Mutating a minibinder against acylphosphatase

The target is acylphosphatase, a small enzyme that hydrolyzes acyl phosphates. Its site consists of a helix, the loop leading into it and neighboring loops, where exposed aromatic rings lie among arginines and lysines. The binder is a helical protein of 71 residues. Every structure here, and every gain, loss or lack of change in binding, is computed rather than measured.

Target sequence: MYAIISGRVQGVFFRVNTKNKAYELGLTGWVKNRWDGKVEVACEGAKEKIDKMLEWLKKGPKYAKVTNVEHYFDVKEEGFQDFEIVF

Starting binder: GGKSPKEVLTKEQYEVLLSLYGGEEDMYNLEDLKEEARGVKVFIEANPDEDNTELKIAYKAMLKLIEELEQ

Predicted complex (target, then binder):
Amino acid sequence: MYAIISGRVQGVFFRVNTKNKAYELGLTGWVKNRWDGKVEVACEGAKEKIDKMLEWLKKGPKYAKVTNVEHYFDVKEEGFQDFEIVF
Amino acid sequence: GGKSPKEVLTKEQYEVLLSLYGGEEDMYNLEDLKEEARGVKVFIEANPDEDNTELKIAYKAMLKLIEELEQ
């Protein structure tokens, strides 16, 4: 899955909490802040776990105000070996 | 440094930062701390009408951890 999270989502521990959620779910991939204030996420794993990540991303951590989650399930698998915060 | 977050931070700072990070593991990563601290400061400055009490505590805590790790 590839996702773009919009709203008040930077400076609220979004990336580290996405990483923690990915480890909880057994997903691999990455998360980064975009220059335009959005957050990007790529994740690979079991479909059930990807669906749970998507539901979490729609809420985000405590101080986040998520207004939209654009997402795509049919993405080329890269074979990620871990989940990383990207800068 | 070789001090743990509990040794560097006040109890209040530690508890606030732990709740926001969701764990202690990332409190040892200098690059993550720096980027997160920068983002939190920008958020506080951009949202002056919000109750930023916890985020201000977290910001100061992250600066202390950054200082400890850079020794």

In the starting model, binder residues L17, L20, Y21, E36, V40 and M62 gather around target F13, while binder L20 and L55 rest against target Y63. Salt bridges surround this largely hydrophobic center, joining binder D26, E36, E50 and E54 to target K19, R15, R8 and K62, respectively. Each variant is made from the working design, the best so far, and compared with it.

1. With E50Y in place, the binder is predicted to bind the target less well. Binder E50 sits in a loop and pairs with target R8, whereas tyrosine finds no lasting partner. Losing the charge pair is the likely cost, and new packing elsewhere, of binder V40 against target G11 and binder E54 against target Y63, does not make up for it. The working design keeps E50.

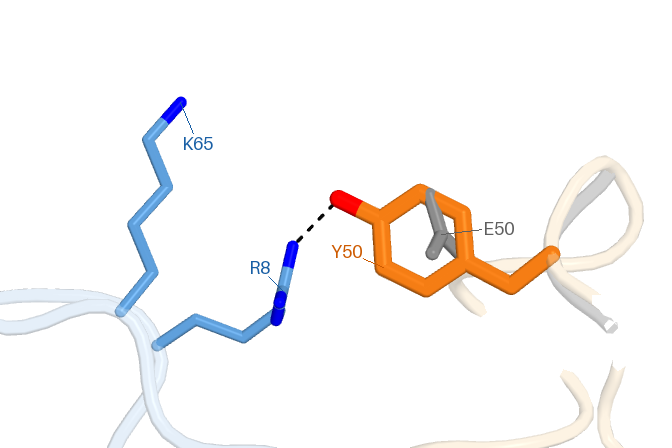
E50Y near target R8 and K65, with the old side chain in gray, the new one in orange and target residues in blue. Only one of the repeated predictions is pictured each time, with dashes for its possible hydrogen bonds; the discussion ignores those that don't recur across predictions.

2. From what the model says, K11D likely has little effect on binding. Neither lysine nor aspartate at this position in binder helix 1 holds a contact with the target, which probably explains why reversing the charge matters so little. The mutation is not carried forward.

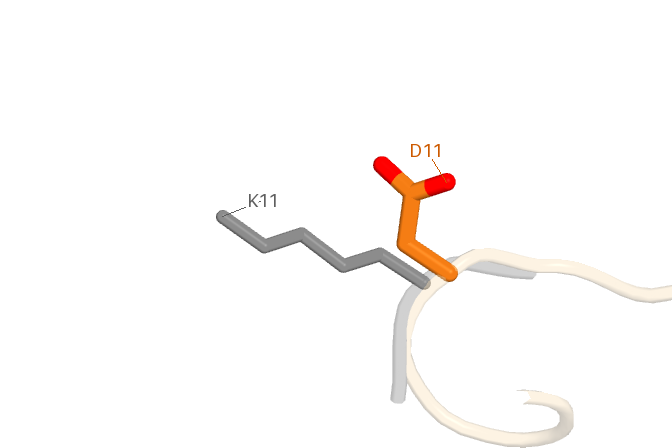
K11D, with no target residue close enough to be drawn.

3. Consider L55R, which is predicted to worsen binding greatly. In binder helix 4, leucine lies against the ring of target Y63, while arginine only grazes Y63 and G11. Binder D26 and D32 pick up contacts, but L17 and E36 lose interactions with target F13, and binder E31 leaves target F87. A long, charged side chain seems poorly suited to this nonpolar spot. L55 stays.

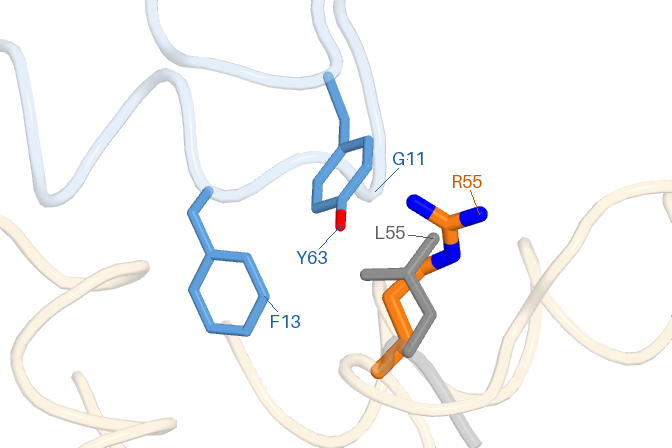
L55R beside target G11, F13 and Y63.

4. The D32E variant is expected to bind more strongly. Aspartate in binder helix 3 hardly reaches target I85 and F87. Glutamate, one methylene longer, forms a salt bridge with target K19 and settles against I85. The extra reach apparently outweighs the loss of the hydrogen bond from binder E36 to the backbone of target F13. This variant becomes the working design.

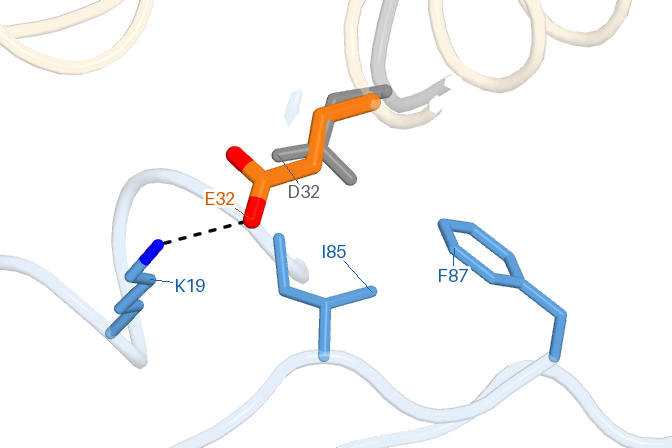
D32E with target K19, I85 and F87.

5. With L55W in place, modelled binding is much weaker. Tryptophan keeps leucine's contact with target Y63 and extends to V12 and F13. Meanwhile, binder F43 loses target G11, binder E32 trades target K19 and I85 for R15, and binder E35 adds contacts with target R15 and N33. The large ring may crowd the center of the interface, so touching more of the target need not mean fitting it better. Leucine is retained.

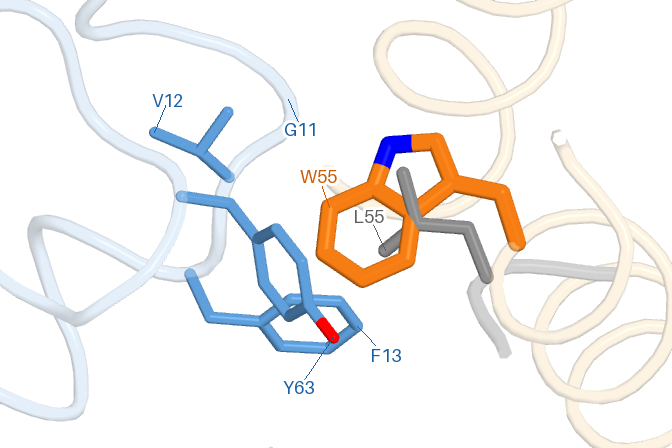
L55W among target G11, V12, F13 and Y63.

6. According to the model, L20M likely diminishes binding sharply. Methionine in binder helix 1 touches target F13 and Y63 just as leucine does, and the backbone hydrogen bond to target N17 persists. Binder E36 even regains its bond to the backbone of target F13. These contacts do not explain the drop. The working design keeps L20.

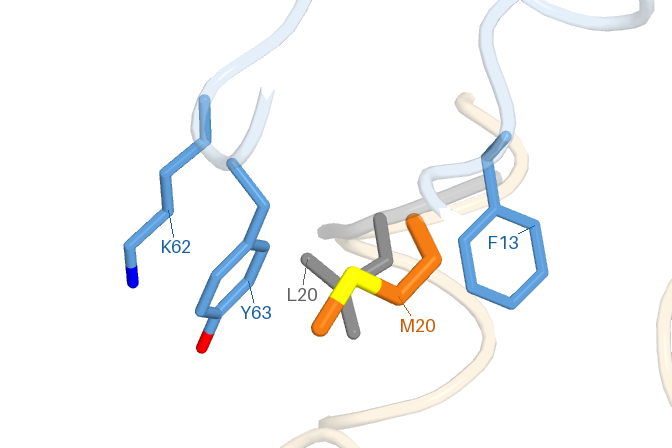
L20M next to target F13, K62 and Y63.

7. Consider E35D, which leaves predicted binding about where it is. Glutamate in binder helix 3 lies against target F87 and makes a backbone hydrogen bond to target R15. Aspartate keeps F87 and engages R15 through a salt bridge instead, while binder E36 recovers its bond to the target F13 backbone. Either acid seems to suit this basic neighborhood, and E35 remains.

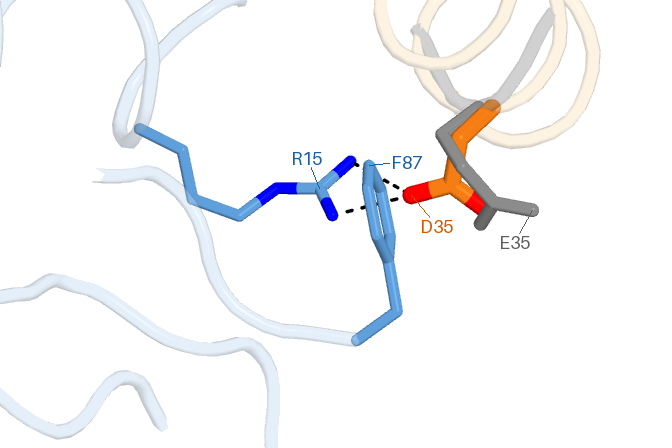
E35D with target R15 and F87.

8. The V40A variant is predicted to bind far less strongly. Valine in binder helix 3 presses against target F13, but alanine merely brushes target G11. Binder L17 also loses touch with F13. Removing two methyl groups probably leaves a gap in the hydrophobic shell around that ring. The variant is set aside.

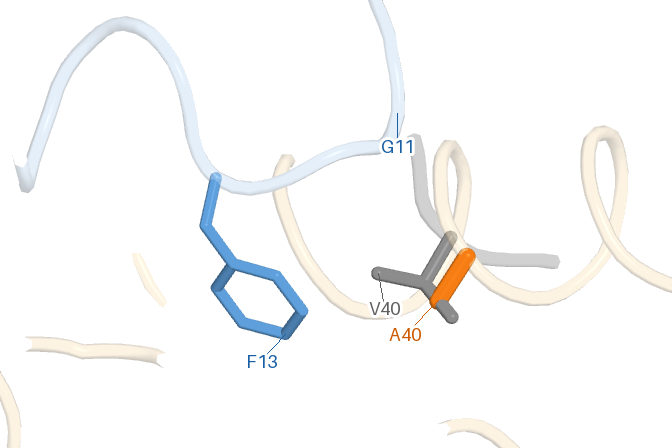
V40A near target G11 and F13.

9. With V40I in place, the binder is expected to hold the target less well. Isoleucine preserves the contact with target F13 and adds one with G11. Since no contact is lost, the cause is uncertain, though the space against this target loop may be too tight for an additional carbon. V40 stays.

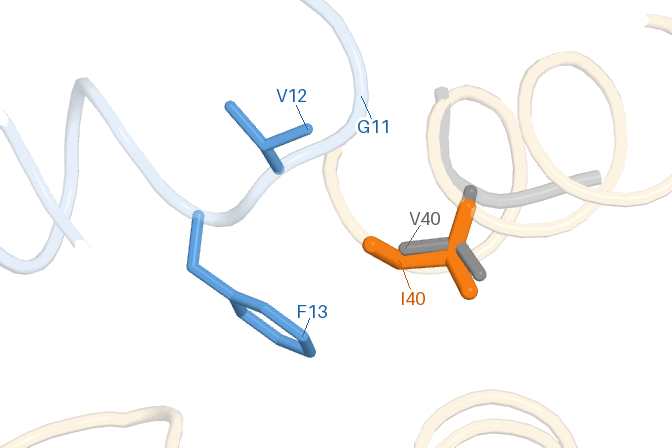
V40I beside target G11, V12 and F13.

10. The model suggests that D26E makes little difference to binding. In binder helix 2, both acids touch target V16 and form a salt bridge with target K19, and glutamate also lies along K19. With the charge pair already made, extra length seems to offer little. The working design keeps D26.

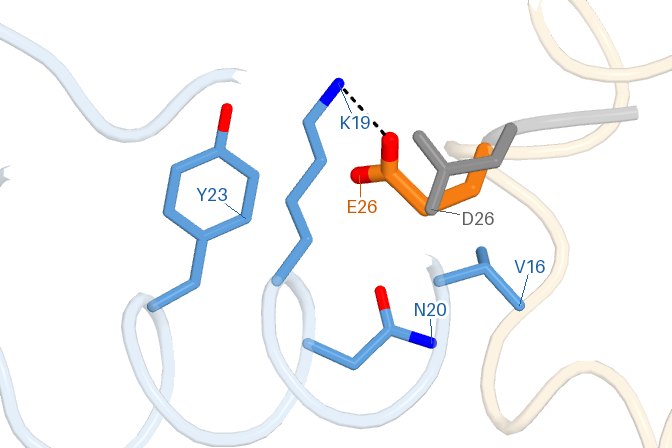
D26E with target V16, K19, N20 and Y23.

11. Consider E35L, which worsens computed binding by a wide margin. Leucine retains the backbone hydrogen bond to target R15 and the contact with target F87, and adds packing against R15. The contacts alone do not account for the loss. Because aspartate is tolerated here, a reasonable inference is that negative charge near R15 matters. E35 is retained.

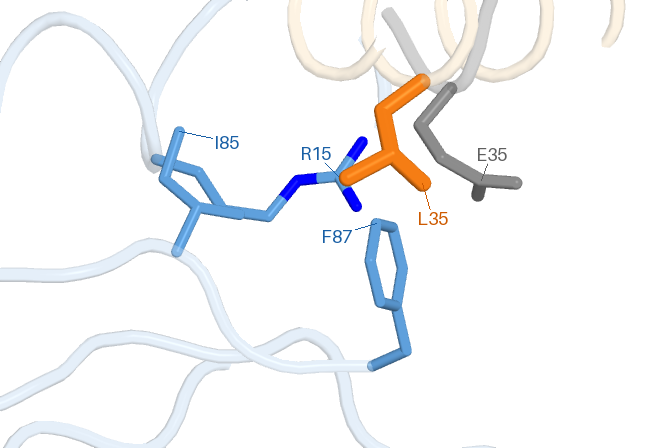
E35L near target R15, I85 and F87.

12. The F43Y variant probably binds more strongly, by the model's estimate. Phenylalanine in binder helix 3 lies against target R8, G11 and V12. Tyrosine keeps only V12 of these but forms a hydrogen bond to the backbone of target Y63, presumably through its hydroxyl. Binder E32 also moves from target K19 and I85 to a salt bridge with R15, and binder E35 gains packing with target R15 and a hydrogen bond to target N33. The benefit could come from the tyrosine's bond, these shifts or both. F43Y joins D32E in the working design.

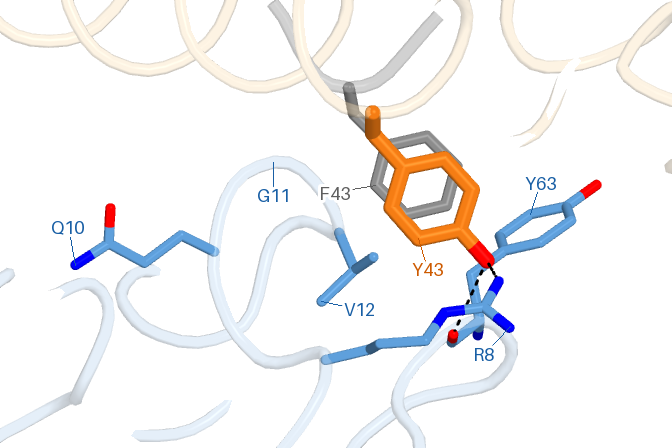
F43Y among target R8, Q10, G11, V12 and Y63.

13. With L55I in place, predicted binding falls steeply. Isoleucine touches target F13 instead of Y63. Binder Y43 gains target G11, but binder L17 loses F13, and target R15 loses its salt bridge with binder E32 and its packing with E35. The two side chains are equal in size, so branching closer to the backbone is the likely problem. L55 stays.

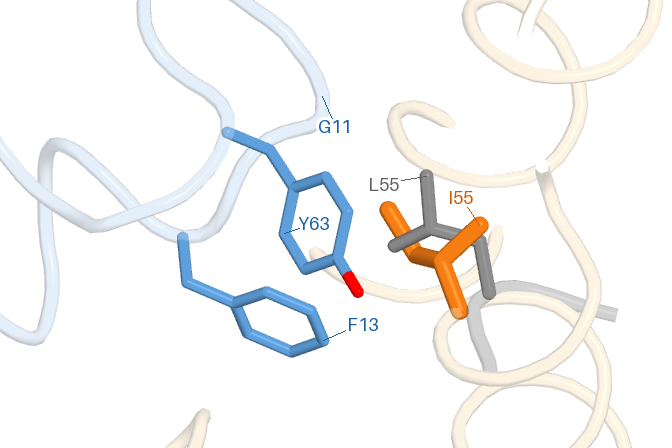
L55I with target G11, F13 and Y63.

14. From what the model says, L20R likely leaves binding about the same. Arginine keeps the contact with target F13 and the backbone hydrogen bond to target N17, and exchanges target Y63 for K62. Its aliphatic stem may stand in for leucine, although that does not explain why methionine fares so poorly. The mutation is not adopted.

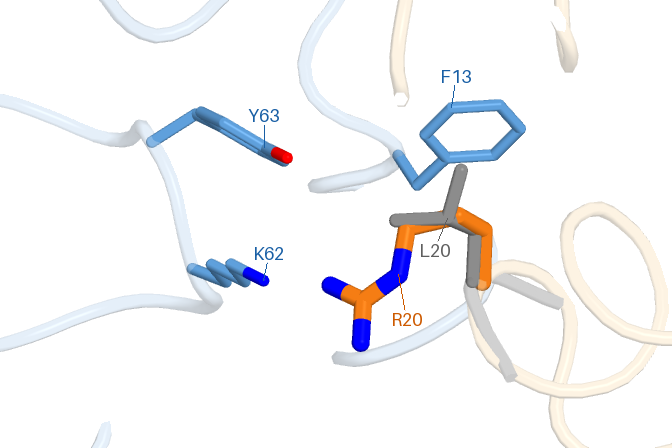
L20R beside target F13, K62 and Y63.

15. Consider V40M, which tends to weaken binding in the model. Valine in the working design now touches both target G11 and F13. Methionine does the same, and binder E36 gains a contact with G11. As with isoleucine, the contacts give no clear cause, but a larger side chain may fit this space less neatly. V40 remains.

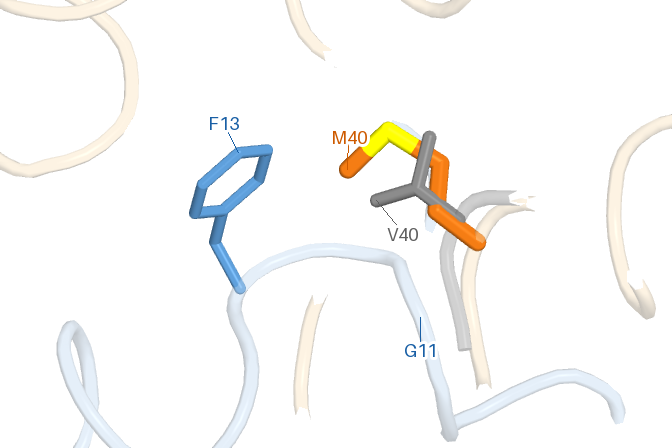
V40M next to target G11 and F13.

16. The V40A variant, this time on the D32E/F43Y background, is predicted to bind less strongly. Alanine again loses target F13 and only skims G11. Binder A58 now meets F13, which may be part of why the penalty is milder than before. Valine is kept.

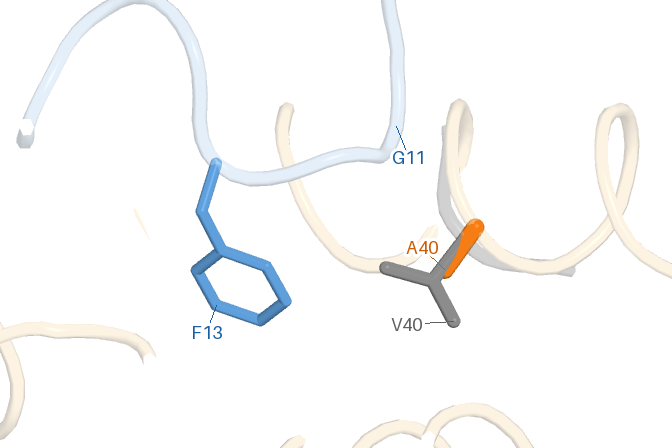
V40A with target G11 and F13.

17. With Y43I in place, the binder is predicted to bind the target better. Isoleucine gives up the hydrogen bond to the target Y63 backbone and nestles against target R8, G11 and V12, while binder E36 gains packing with G11. A compact, branched side chain may let helix 3 sit more snugly on this loop. Phenylalanine touches the same residues, however, so the contacts alone do not explain the preference. The mutation is carried forward.

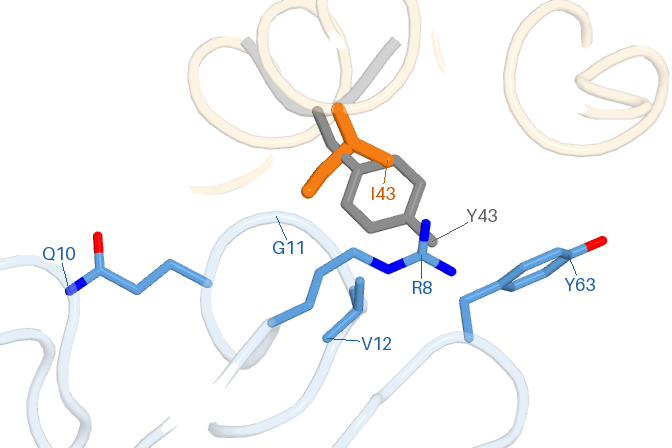
Y43I among target R8, Q10, G11, V12 and Y63.

The best design overall is D32E/F43I relative to the start. It is predicted to bind far better than the starting binder, and its interface is modelled with confidence.

Final binder: GGKSPKEVLTKEQYEVLLSLYGGEEDMYNLEELKEEARGVKVIIEANPDEDNTELKIAYKAMLKLIEELEQ

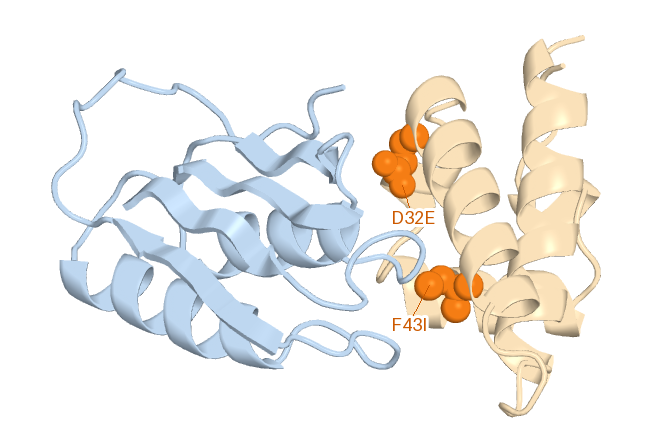
The whole final complex, with the target in pale blue, the binder in pale orange and the side chains changed by D32E/F43I as orange spheres.

The predictions favor a closely fitted hydrophobic center, with binder L17, L20, Y21, V40 and M62 around target F13 and binder L55 against target Y63. Position 40 does best with valine, ahead of both the smaller alanine and the larger isoleucine and methionine. Position 55 strongly prefers leucine to arginine, tryptophan and even isoleucine. Position 20 accepts leucine or arginine, but methionine is best avoided. At position 43, facing target R8, G11 and V12, isoleucine is favored over tyrosine, and tyrosine over phenylalanine.

Around that center, the predictions favor acids that reach the target's basic residues. In the final model, binder E32, E35 and E36 converge on target R15, and E36 also hydrogen-bonds to the target backbone from G11 to F13. Position 32 benefits from glutamate over aspartate, whereas positions 26 and 35 take either. Binder D26 pairs with target K19, binder E50 with target R8 and K65, and binder E54 with target K62. Trading such an acid for an uncharged side chain, as in E35L or E50Y, lowers predicted binding and is best avoided.